# Reading substitutions in an antibody against a putative lipoprotein

The target is a putative lipoprotein from Enterobacterales.

Target sequence: MKTRFLLMPALFGVALLAGCTSDYVMATKDGQMILTDGKPEIDKTTGLIRYTDERGNERQINGNDVSQIIER

Starting antibody Fv, numbered sequentially along each chain: VH: QVQLVQSGAEVKKPGSSVKVSCKASGGSSRYPDASWVRQAPGQGLEYLGWIEIDLDQIKYNEKFKGRVTITADKSTSTAYMELSSLRSEDTAVYYCARDEVYNFAFNGFAYWGQGTMVTVSS VL: DVVMTQSPLSLPVTLGQPASISCRSSQSLLHSNGNTPLYWFQQRPGQSPRRLIYKVSNRSSGVPDRFSGSGSGTDFTLKISRVEAEDVGVYYCMQSVQEPDTFGQGTKLEIK

Predicted structure:
Amino acid sequence: MKTRFLLMPALFGVALLAGCTSDYVMATKDGQMILTDGKPEIDKTTGLIRYTDERGNERQINGNDVSQIIER
Amino acid sequence: QVQLVQSGAEVKKPGSSVKVSCKASGGSSRYPDASWVRQAPGQGLEYLGWIEIDLDQIKYNEKFKGRVTITADKSTSTAYMELSSLRSEDTAVYYCARDEVYNFAFNGFAYWGQGTMVTVSS
Amino acid sequence: DVVMTQSPLSLPVTLGQPASISCRSSQSLLHSNGNTPLYWFQQRPGQSPRRLIYKVSNRSSGVPDRFSGSGSGTDFTLKISRVEAEDVGVYYCMQSVQEPDTFGQGTKLEIK
């Protein structure tokens, strides 16, 4: 659960808000950063990590290519 | 080089619980998972469960339904396995095993702890 | 549960001779992504298990090349090209295709 500022249209009672979130960053072995919407899930059987990307698309990445997963 | 050090031997009465720890030390500061396996005297190996520590994603062998609880403490690099409602057939050496520190490929069981003898007797 | 069946359960071998251990699964270990998560472990007397082979044929670091794994589907083999005294112990196969991970019964290798 993570605090976030929500940018609202210029409205009264703006909830610049601390909210709970489970978004993550996955660092790959080749130095790339993958931002996720929600918590990734590893499939122990396949070694694949399933995640939702920033655009809302379901993706998979080989866990062997990922060096670190950090909640953001 | 990664070393897995487990808590010491325990003698328990039937109906009680035991909590075995598995601390990873040396090498990298990241410890991705822990698997728990036991071996009754003179017997083979039996899988209890697994945790992926960064995601707090847990799988249990359903044979132990509700008796096994697996947790981890990232700040101390320690994984735990608690077995409740102990019976004499739970007498075994309990091992932890972990994958390689640097990736999320599930190759599994790369490093093993020294084992923790748990004896259940009245 | 996937049942893993090893044979033989007892394997006396003359020093310097080859050894072969069979492991058969009750269902195919081939995952749809092409992986076959089949492992071999060695447990020397009084020691913790040690991973020898992962994913059918990949030797773990520090494992001598006299150990090799092969097989597919439901039938797998661990071979030792020349048995040495240090190879005494119990060998286990294991699958990780389907929870729970399951081991074979073990094969006790002895020098005769």
């Amino acid at each position: 659960m993570k605090t976030r500022f929500l940018l609202m249209p210029a409205l009264f009672g703006v909830a610049l808000l601390a909210g709970c979130t489970s978004d993550y960053v996955m660092a790959t072995k080749d130095g790339q950063m993958i931002l996720t919407d929600g918590k990734p899930e590893i499939d122990k059987t396949t070694g694949l990590i399933r995640y939702t990307d920033e655009r809302g698309n379901e993706r998979q990445i080989n866990g062997n290519d990922v060096s670190q997963i950090i909640e953001r | 080089q990664v070393q897995l050090v487990q808590s010491g031997a325990e003698v328990k009465k039937p109906g009680s619980s035991v909590k075995v720890s598995c601390k990873a030390s040396g090498g990298s500061s990241r410890y991705p998972d822990a698997s728990w396996v036991r071996q009754a005297p003179g017997q083979g190996l039996e899988y209890l469960g697994w945790i992926e520590i960064d995601l707090d994603q847990i799988k249990y062998n359903e044979k132990f339904k509700g008796r096994v609880t697996i947790t981890a403490d990232k700040s101390t690099s320690t994984a735990y396995m608690e077995l409740s409602s102990l019976r004499s057939e739970d007498t075994a050496v309990y091992y932890c095993a972990r994958d390689e520190v640097y990736n999320f490929a599930f190759n599994g069981f790369a490093y093993w702890g020294q084992g923790t003898m748990v004896t259940v007797s009245s | 549960d996937v049942v893993m069946t090893q044979s033989p359960l007892s394997l006396p071998v003359t020093l310097g001779q080859p050894a072969s251990i069979s492991c058969r699964s009750s269902q195919s270990l081939l995952h749809s992504n092409g992986n076959t998560p089949l492992y071999w472990f060695q447990q020397r007397p009084g020691q913790s298990p040690r991973r020898l082979i992962y994913k059918v044929s990949n030797r773990s670091s520090g494992v001598p090349d006299r150990f090799s794994g092969s097989g597919s589907g439901t039938d797998f083999t661990l071979k030792i090209s020349r048995v040495e005294a240090e190879d005494v112990g119990v060998y286990y196969c294991m699958q990780s295709v389907q929870e729970p991970d399951t081991f074979g019964q073990g094969t006790k290798l002895e020098i005769k």

All structures and effects described here are computed predictions, and none was measured.

## 1. Heavy arginine 30 to isoleucine

Q: Heavy Arg30, in CDR-H1, grazes target Ser67 and Gln68. What happens if it becomes isoleucine?

A: The mutant is expected to be a weaker binder, so the starting design remains the template, the best design so far. No reliable pose emerges, which leaves the cause unclear.

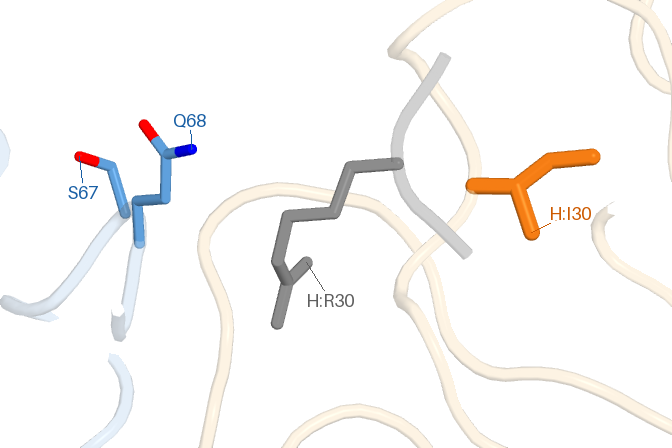
Heavy arginine 30 (gray) to isoleucine (orange) near target Ser67 and Gln68 (blue), with the mutant laid onto the template's pose. Throughout, dashed lines are the polar contacts of just the one model drawn; the description keeps to bonds found in a majority of the models.

## 2. Light valine 97 to threonine

Q: In CDR-L3, light Val97 just reaches target Thr45. What does threonine, similar in shape but carrying a hydroxyl, do here?

A: The predicted effect is neutral, and valine stays. Threonine makes the same marginal contact, which suggests that its hydroxyl finds little to do.

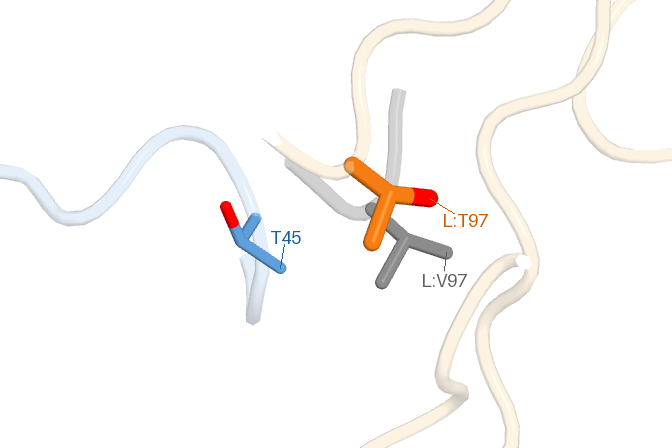
Light valine 97 to threonine, beside target Thr45.

## 3. Light valine 97 to asparagine

Q: How does the design fare when the same light Val97, at the fringe of target Thr45, becomes asparagine?

A: Predicted binding is about the same, so the template is unchanged. Light Asn97 hydrogen bonds to target Thr45, but through its backbone. The side chain at this position seems to matter little.

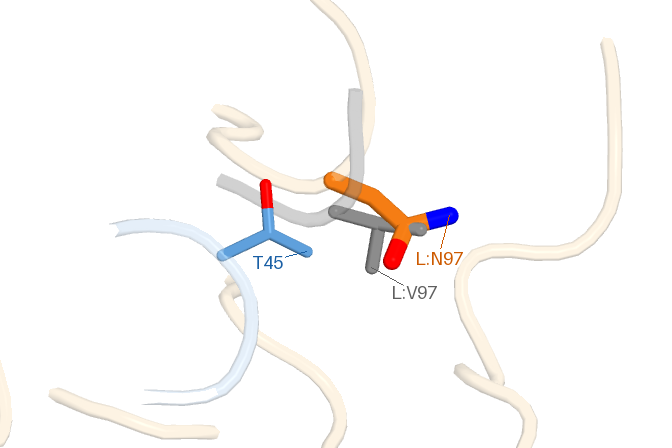
Light valine 97 to asparagine, beside target Thr45.

## 4. Light asparagine 35 to tyrosine

Q: Light Asn35, in CDR-L1, hydrogen bonds to the backbone of target Thr46. What follows from putting tyrosine there?

A: The mutant is expected to bind about as well as the template and is not kept. Tyrosine rests against target Thr46, and this packing may make up for the lost hydrogen bond.

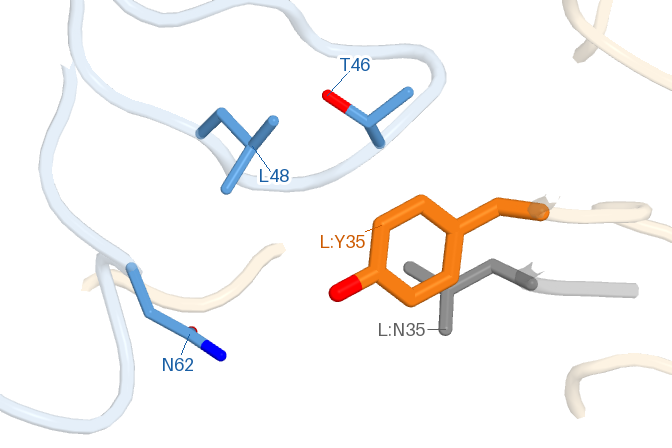
Light asparagine 35 to tyrosine, with target Thr46, Leu48 and Asn62.

## 5. Light asparagine 35 to glutamine

Q: Glutamine keeps the amide of light Asn35 on a longer arm. How does it compare as a partner for the backbone of target Thr46?

A: No real change in binding is predicted, and asparagine stays. Glutamine only brushes target Thr45 and Thr46. Since little replaces the hydrogen bond this time, that bond is probably dispensable.

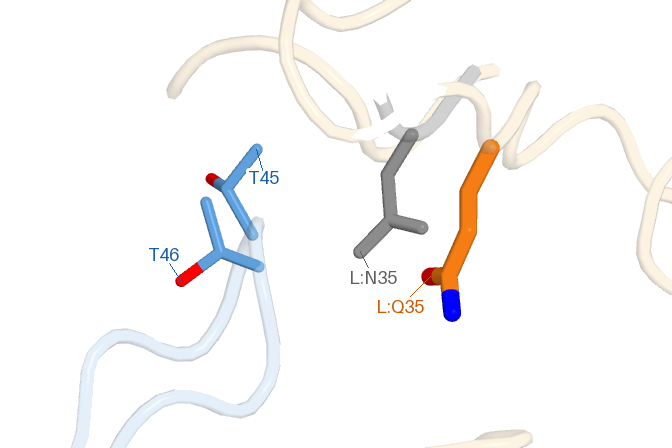
Light asparagine 35 to glutamine, near target Thr45 and Thr46.

## 6. Heavy tryptophan 50 to tyrosine

Q: Heavy Trp50, in CDR-H2, lies against target Lys44. What is the effect of tyrosine, another aromatic residue?

A: The predicted effect is negative, so tryptophan is retained. The mutant cannot be placed on the target with confidence. One possibility is that the broad indole covers the lysine's long side chain better than a smaller ring can.

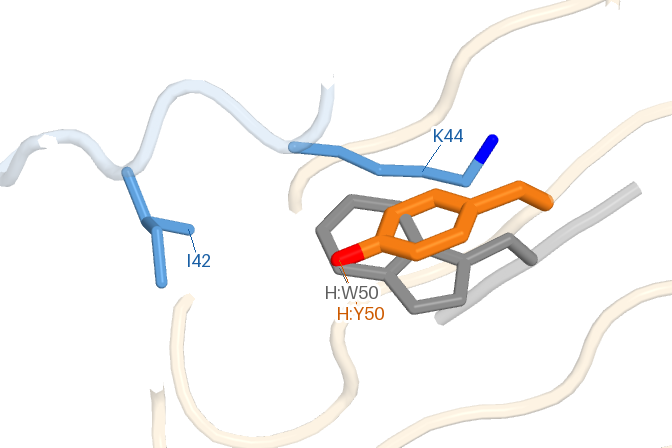
Heavy tryptophan 50 to tyrosine, with target Ile42 and Lys44.

## 7. Heavy leucine 55 to serine

Q: Heavy Leu55, in CDR-H2, sits among target Tyr24, Lys39, Pro40, Ile42 and Ile69, and its backbone hydrogen bonds to that lysine. What if it becomes serine?

A: A weaker binder is expected, and leucine stays. The pose is too uncertain to show new contacts, but a small polar serine would likely leave this largely hydrophobic patch uncovered.

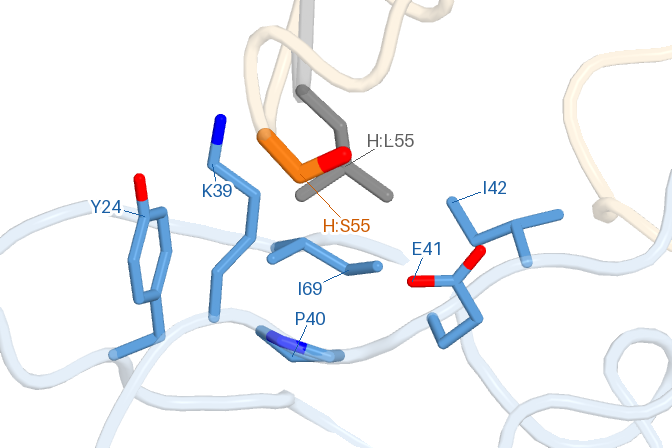
Heavy leucine 55 to serine, among target Tyr24, Lys39, Pro40, Glu41, Ile42 and Ile69.

## 8. Light proline 37 to tyrosine

Q: Light Pro37, in CDR-L1, makes only glancing contact with target Thr45. How does tyrosine do in its place?

A: This mutant is expected to be a much stronger binder, and it becomes the template. Light Tyr37 packs against target Thr45, and the backbone of light Ser96 gains a hydrogen bond to the same threonine. Heavy Lys59 now meets target Lys44, and heavy Arg30 settles against target Gln68.

Packing is lost between heavy Phe104 and target Ile49, heavy Ala105 and target Asn64, and light His31 and target Thr45. The ring probably fills space that proline leaves open, seating the target's Lys44 and Thr45 loop more snugly.

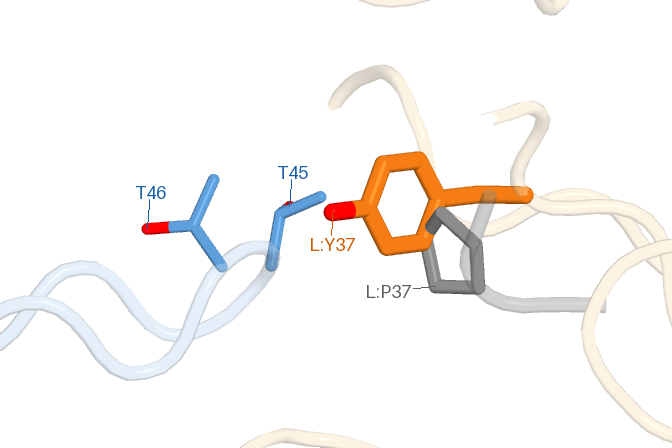
Light proline 37 to tyrosine, near target Thr45 and Thr46.

## 9. Heavy tyrosine 102 to aspartate

Q: In this template, the backbone of heavy Tyr102, in CDR-H3, hydrogen bonds to target Lys29. What does a substitution to aspartate do?

A: Its predicted effect is neutral, and it is not carried forward. Aspartate has no lasting contact with the target, and heavy Arg30 leaves target Gln68. Gains nearby may compensate: heavy Asn103 meets target Asn64, while heavy Phe104 touches target Ile49 and forms a hydrogen bond between its backbone and that of target Gly63.

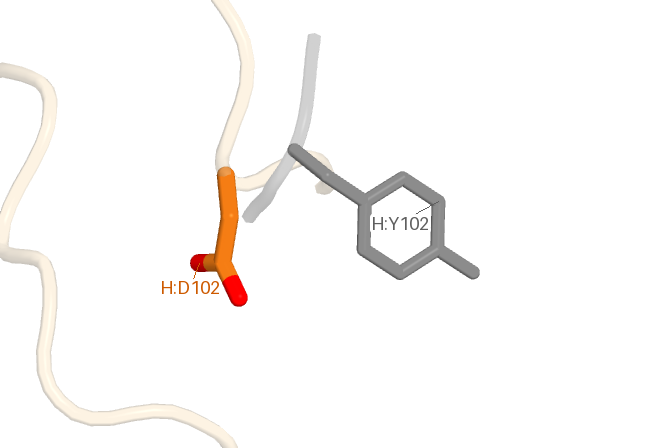
Heavy tyrosine 102 to aspartate, with no target residue close enough to draw.

## 10. Light histidine 31 to asparagine

Q: Light His31, in CDR-L1, leans on target Thr46. What happens with asparagine instead?

A: The mutant is expected to be neither stronger nor weaker, so histidine stays. Asparagine only skims target Thr45 and Thr46, suggesting that the ring is not essential. Elsewhere, heavy Tyr102 trades its bond to target Lys29 for packing along target Val66, Ser67 and Gln68, and heavy Phe104 leaves target Val66 and Ile69.

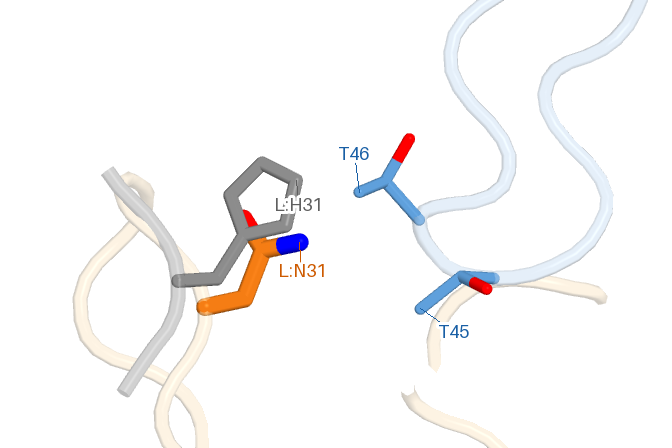
Light histidine 31 to asparagine, near target Thr45 and Thr46.

## 11. Light aspartate 101 to valine

Q: Light Asp101, in CDR-L3, forms a salt bridge with target Lys44. How does the design respond to valine?

A: The predicted effect is strongly negative, and the template keeps aspartate. Valine finds no stable partner. Heavy Arg30, Lys59 and Tyr102 also lose their contacts with target Gln68, Lys44 and Lys29, respectively.

Heavy Asp33 picks up a salt bridge to target Lys44, and heavy Phe104 and Ala105 regain target Ile49 and Asn64, but these gains do not make up the loss. The lysine appears to favor a negative charge specifically at light position 101.

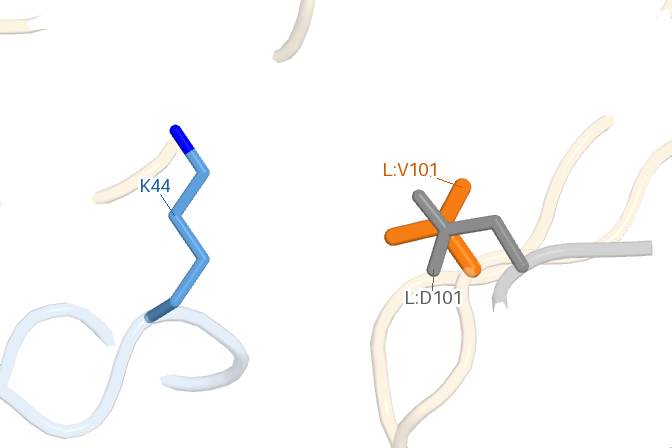
Light aspartate 101 to valine, beside target Lys44.

## 12. Heavy arginine 30 to leucine

Q: Heavy Arg30 rests against target Gln68 in the current template. What does leucine do there?

A: The mutant is expected to be a weaker binder and is set aside. Leucine holds no steady contact, and CDR-H3 changes partners. Heavy Phe104 gives up target Gly63, Val66 and Ile69 while its backbone bonds to target Asn64, and heavy Tyr102 meets target Val66 and Ser67. Taken with isoleucine, this suggests that bulky aliphatic residues suit this polar edge poorly.

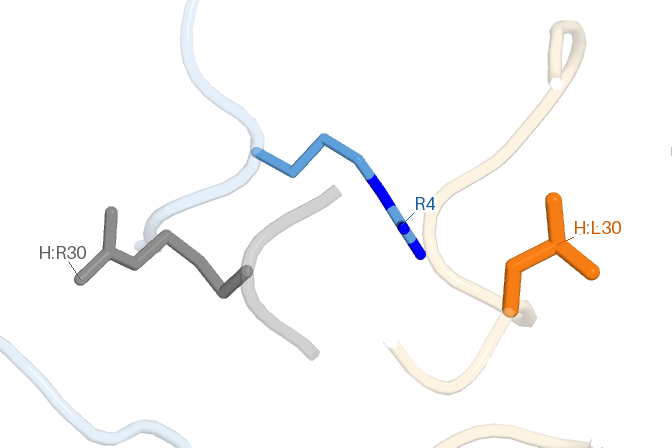
Heavy arginine 30 to leucine, with target Arg4 drawn and the template laid onto the mutant's pose.

## 13. Light aspartate 101 to asparagine

Q: Light Asp101 pairs with the charge of target Lys44. What if it becomes asparagine, similar in shape but uncharged?

A: The predicted effect is negative, though less so than with valine, and aspartate stays. Asparagine hydrogen bonds to the lysine, while heavy Phe106 gains target Ile42 and heavy Phe104 loses target Ile69. The order of aspartate, asparagine and valine suggests that a hydrogen bond supplies only part of what the salt bridge offers.

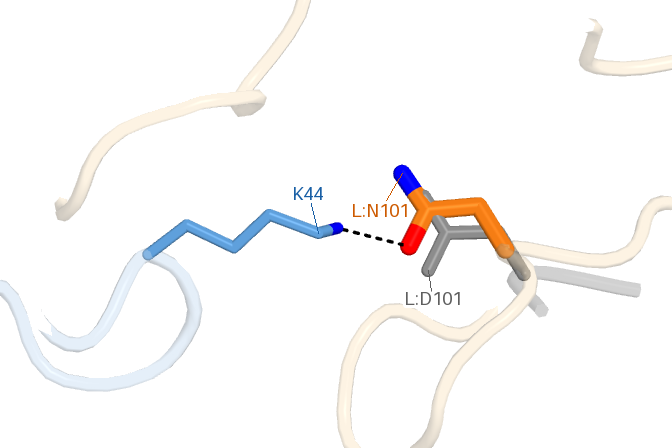
Light aspartate 101 to asparagine, beside target Lys44.

## 14. Light tyrosine 37 to glutamine

Q: Light Tyr37 lies against target Thr45. How does a flexible, polar glutamine compare?

A: A much weaker binder is expected, so tyrosine is retained. Glutamine still touches target Thr45 and even hydrogen bonds to the backbone of target Lys44. However, the contacts that heavy Arg30, heavy Lys59 and light Ser96 make in the tyrosine template disappear, and heavy Phe104 and Ala105 return to their starting partners, target Ile49, Gly63 and Asn64. The rigid ring likely matters for how it positions the wider interface.

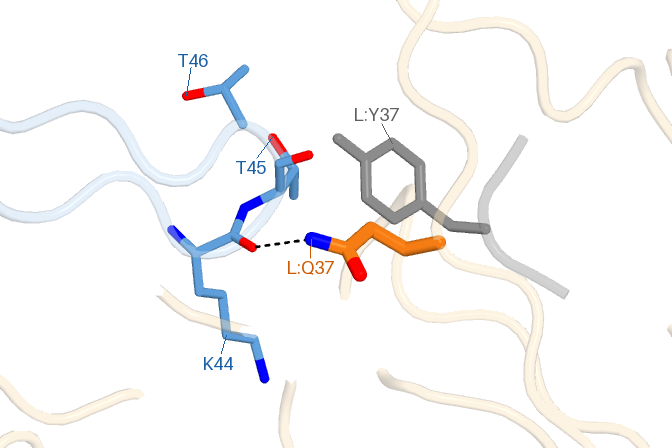
Light tyrosine 37 to glutamine, with target Lys44, Thr45 and Thr46.

## 15. Heavy tyrosine 31 to phenylalanine

Q: Heavy Tyr31, in CDR-H1, has no persistent contact with the target. What comes of removing its hydroxyl to give phenylalanine?

A: Predicted binding is essentially unchanged, and the template stands. Phenylalanine does not engage the target either, which probably explains the result. Heavy Tyr102 loses its backbone bond to target Lys29 at no apparent cost.

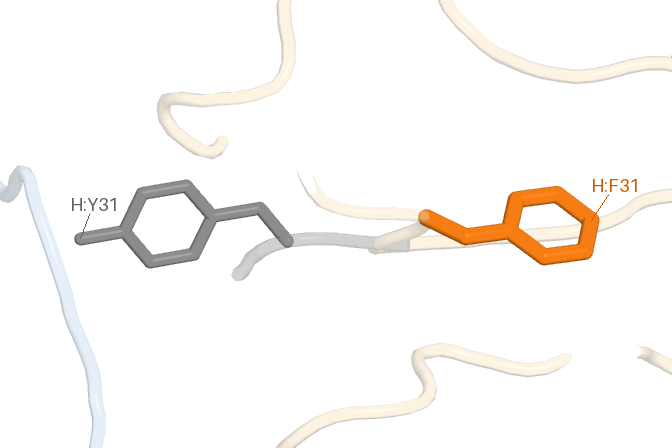
Heavy tyrosine 31 to phenylalanine, with the template laid onto the mutant's pose and no target residue near enough to draw.

## 16. Heavy glutamate 52 to phenylalanine

Q: Heavy Glu52, in CDR-H2, sits against target Ile42. What happens when phenylalanine takes its place?

A: The predicted effect is positive, and this mutant becomes the template. Heavy Phe52 spans target Ile42 and Ile69. It seems to take over some packing, as heavy Leu55 leaves target Ile42 and heavy Phe104 leaves target Val66 and Ile69. A nonpolar ring probably matches these isoleucines better than a carboxylate, which is costly to withdraw from water.

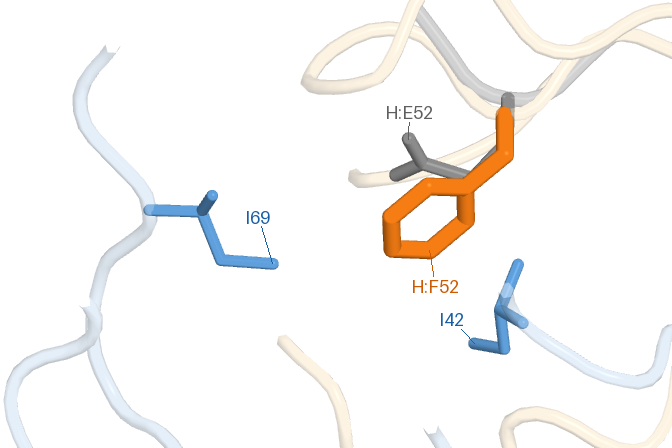
Heavy glutamate 52 to phenylalanine, with target Ile42 and Ile69.

## 17. Heavy arginine 30 to alanine

Q: With heavy Phe52 in place, heavy Arg30 still contacts target Gln68. What is the effect of shortening it to alanine?

A: The mutant is expected to bind about as well, and arginine stays. Alanine makes no lasting contact, but heavy Tyr102 takes up target Gln68 and hydrogen bonds to the backbone of target Ile69. The penalty for isoleucine and leucine may therefore come from their nonpolar bulk more than from losing arginine. That is tentative, because each substitution is made on a different template.

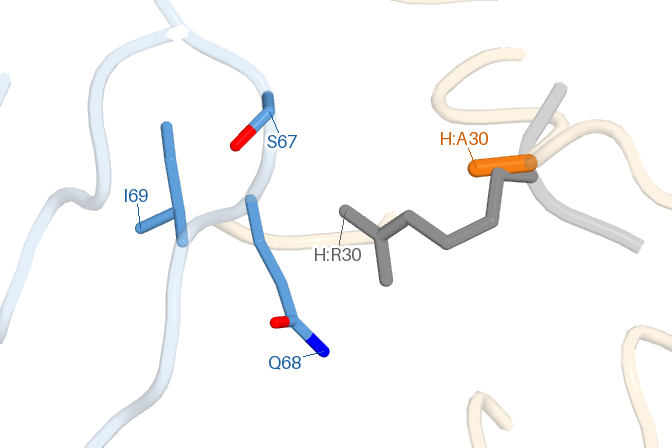
Heavy arginine 30 to alanine, near target Ser67, Gln68 and Ile69.

## What the target wants from a binder

The best design carries light proline 37 to tyrosine and heavy glutamate 52 to phenylalanine. It is expected to be a much stronger binder than the start, and its interface is predicted with confidence.

Its sequence: VH: QVQLVQSGAEVKKPGSSVKVSCKASGGSSRYPDASWVRQAPGQGLEYLGWIFIDLDQIKYNEKFKGRVTITADKSTSTAYMELSSLRSEDTAVYYCARDEVYNFAFNGFAYWGQGTMVTVSS VL: DVVMTQSPLSLPVTLGQPASISCRSSQSLLHSNGNTYLYWFQQRPGQSPRRLIYKVSNRSSGVPDRFSGSGSGTDFTLKISRVEAEDVGVYYCMQSVQEPDTFGQGTKLEIK

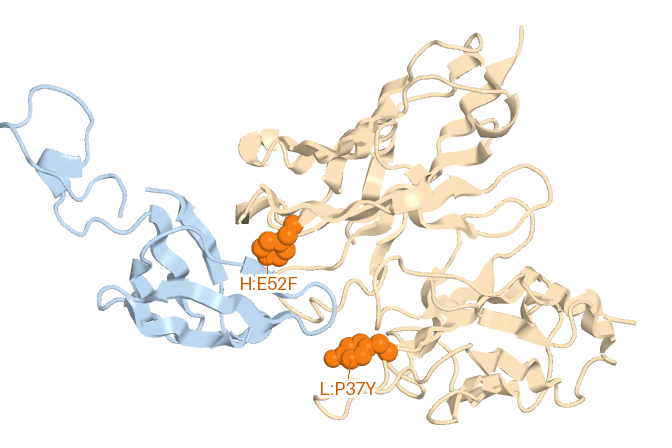
The whole complex, with the target pale blue, the antibody pale orange and the substituted side chains, light Tyr37 and heavy Phe52, as orange spheres.

The predictions favor a binder that surrounds target Lys44. Light Glu99 and Asp101 supply salt bridges, heavy Tyr47 a hydrogen bond, and heavy Trp50 and Lys59 packing. Where these are varied, the preference is for a negative charge at light 101 and a broad aromatic ring at heavy 50. Next door, target Thr45 is best served by tyrosine at light 37.

They also favor nonpolar cover for the patch around target Tyr24, Pro40, Ile42 and Ile69, with phenylalanine at heavy 52 and leucine at heavy 55. Light 31, 35 and 97 and heavy 31 and 102 tolerate the substitutions tried.

The changes to avoid, by these predictions, are neutralizing light Asp101, replacing the ring of light Tyr37 with proline or glutamine, shrinking heavy Trp50, facing the hydrophobic patch with serine or glutamate, and placing a bulky aliphatic residue at heavy 30.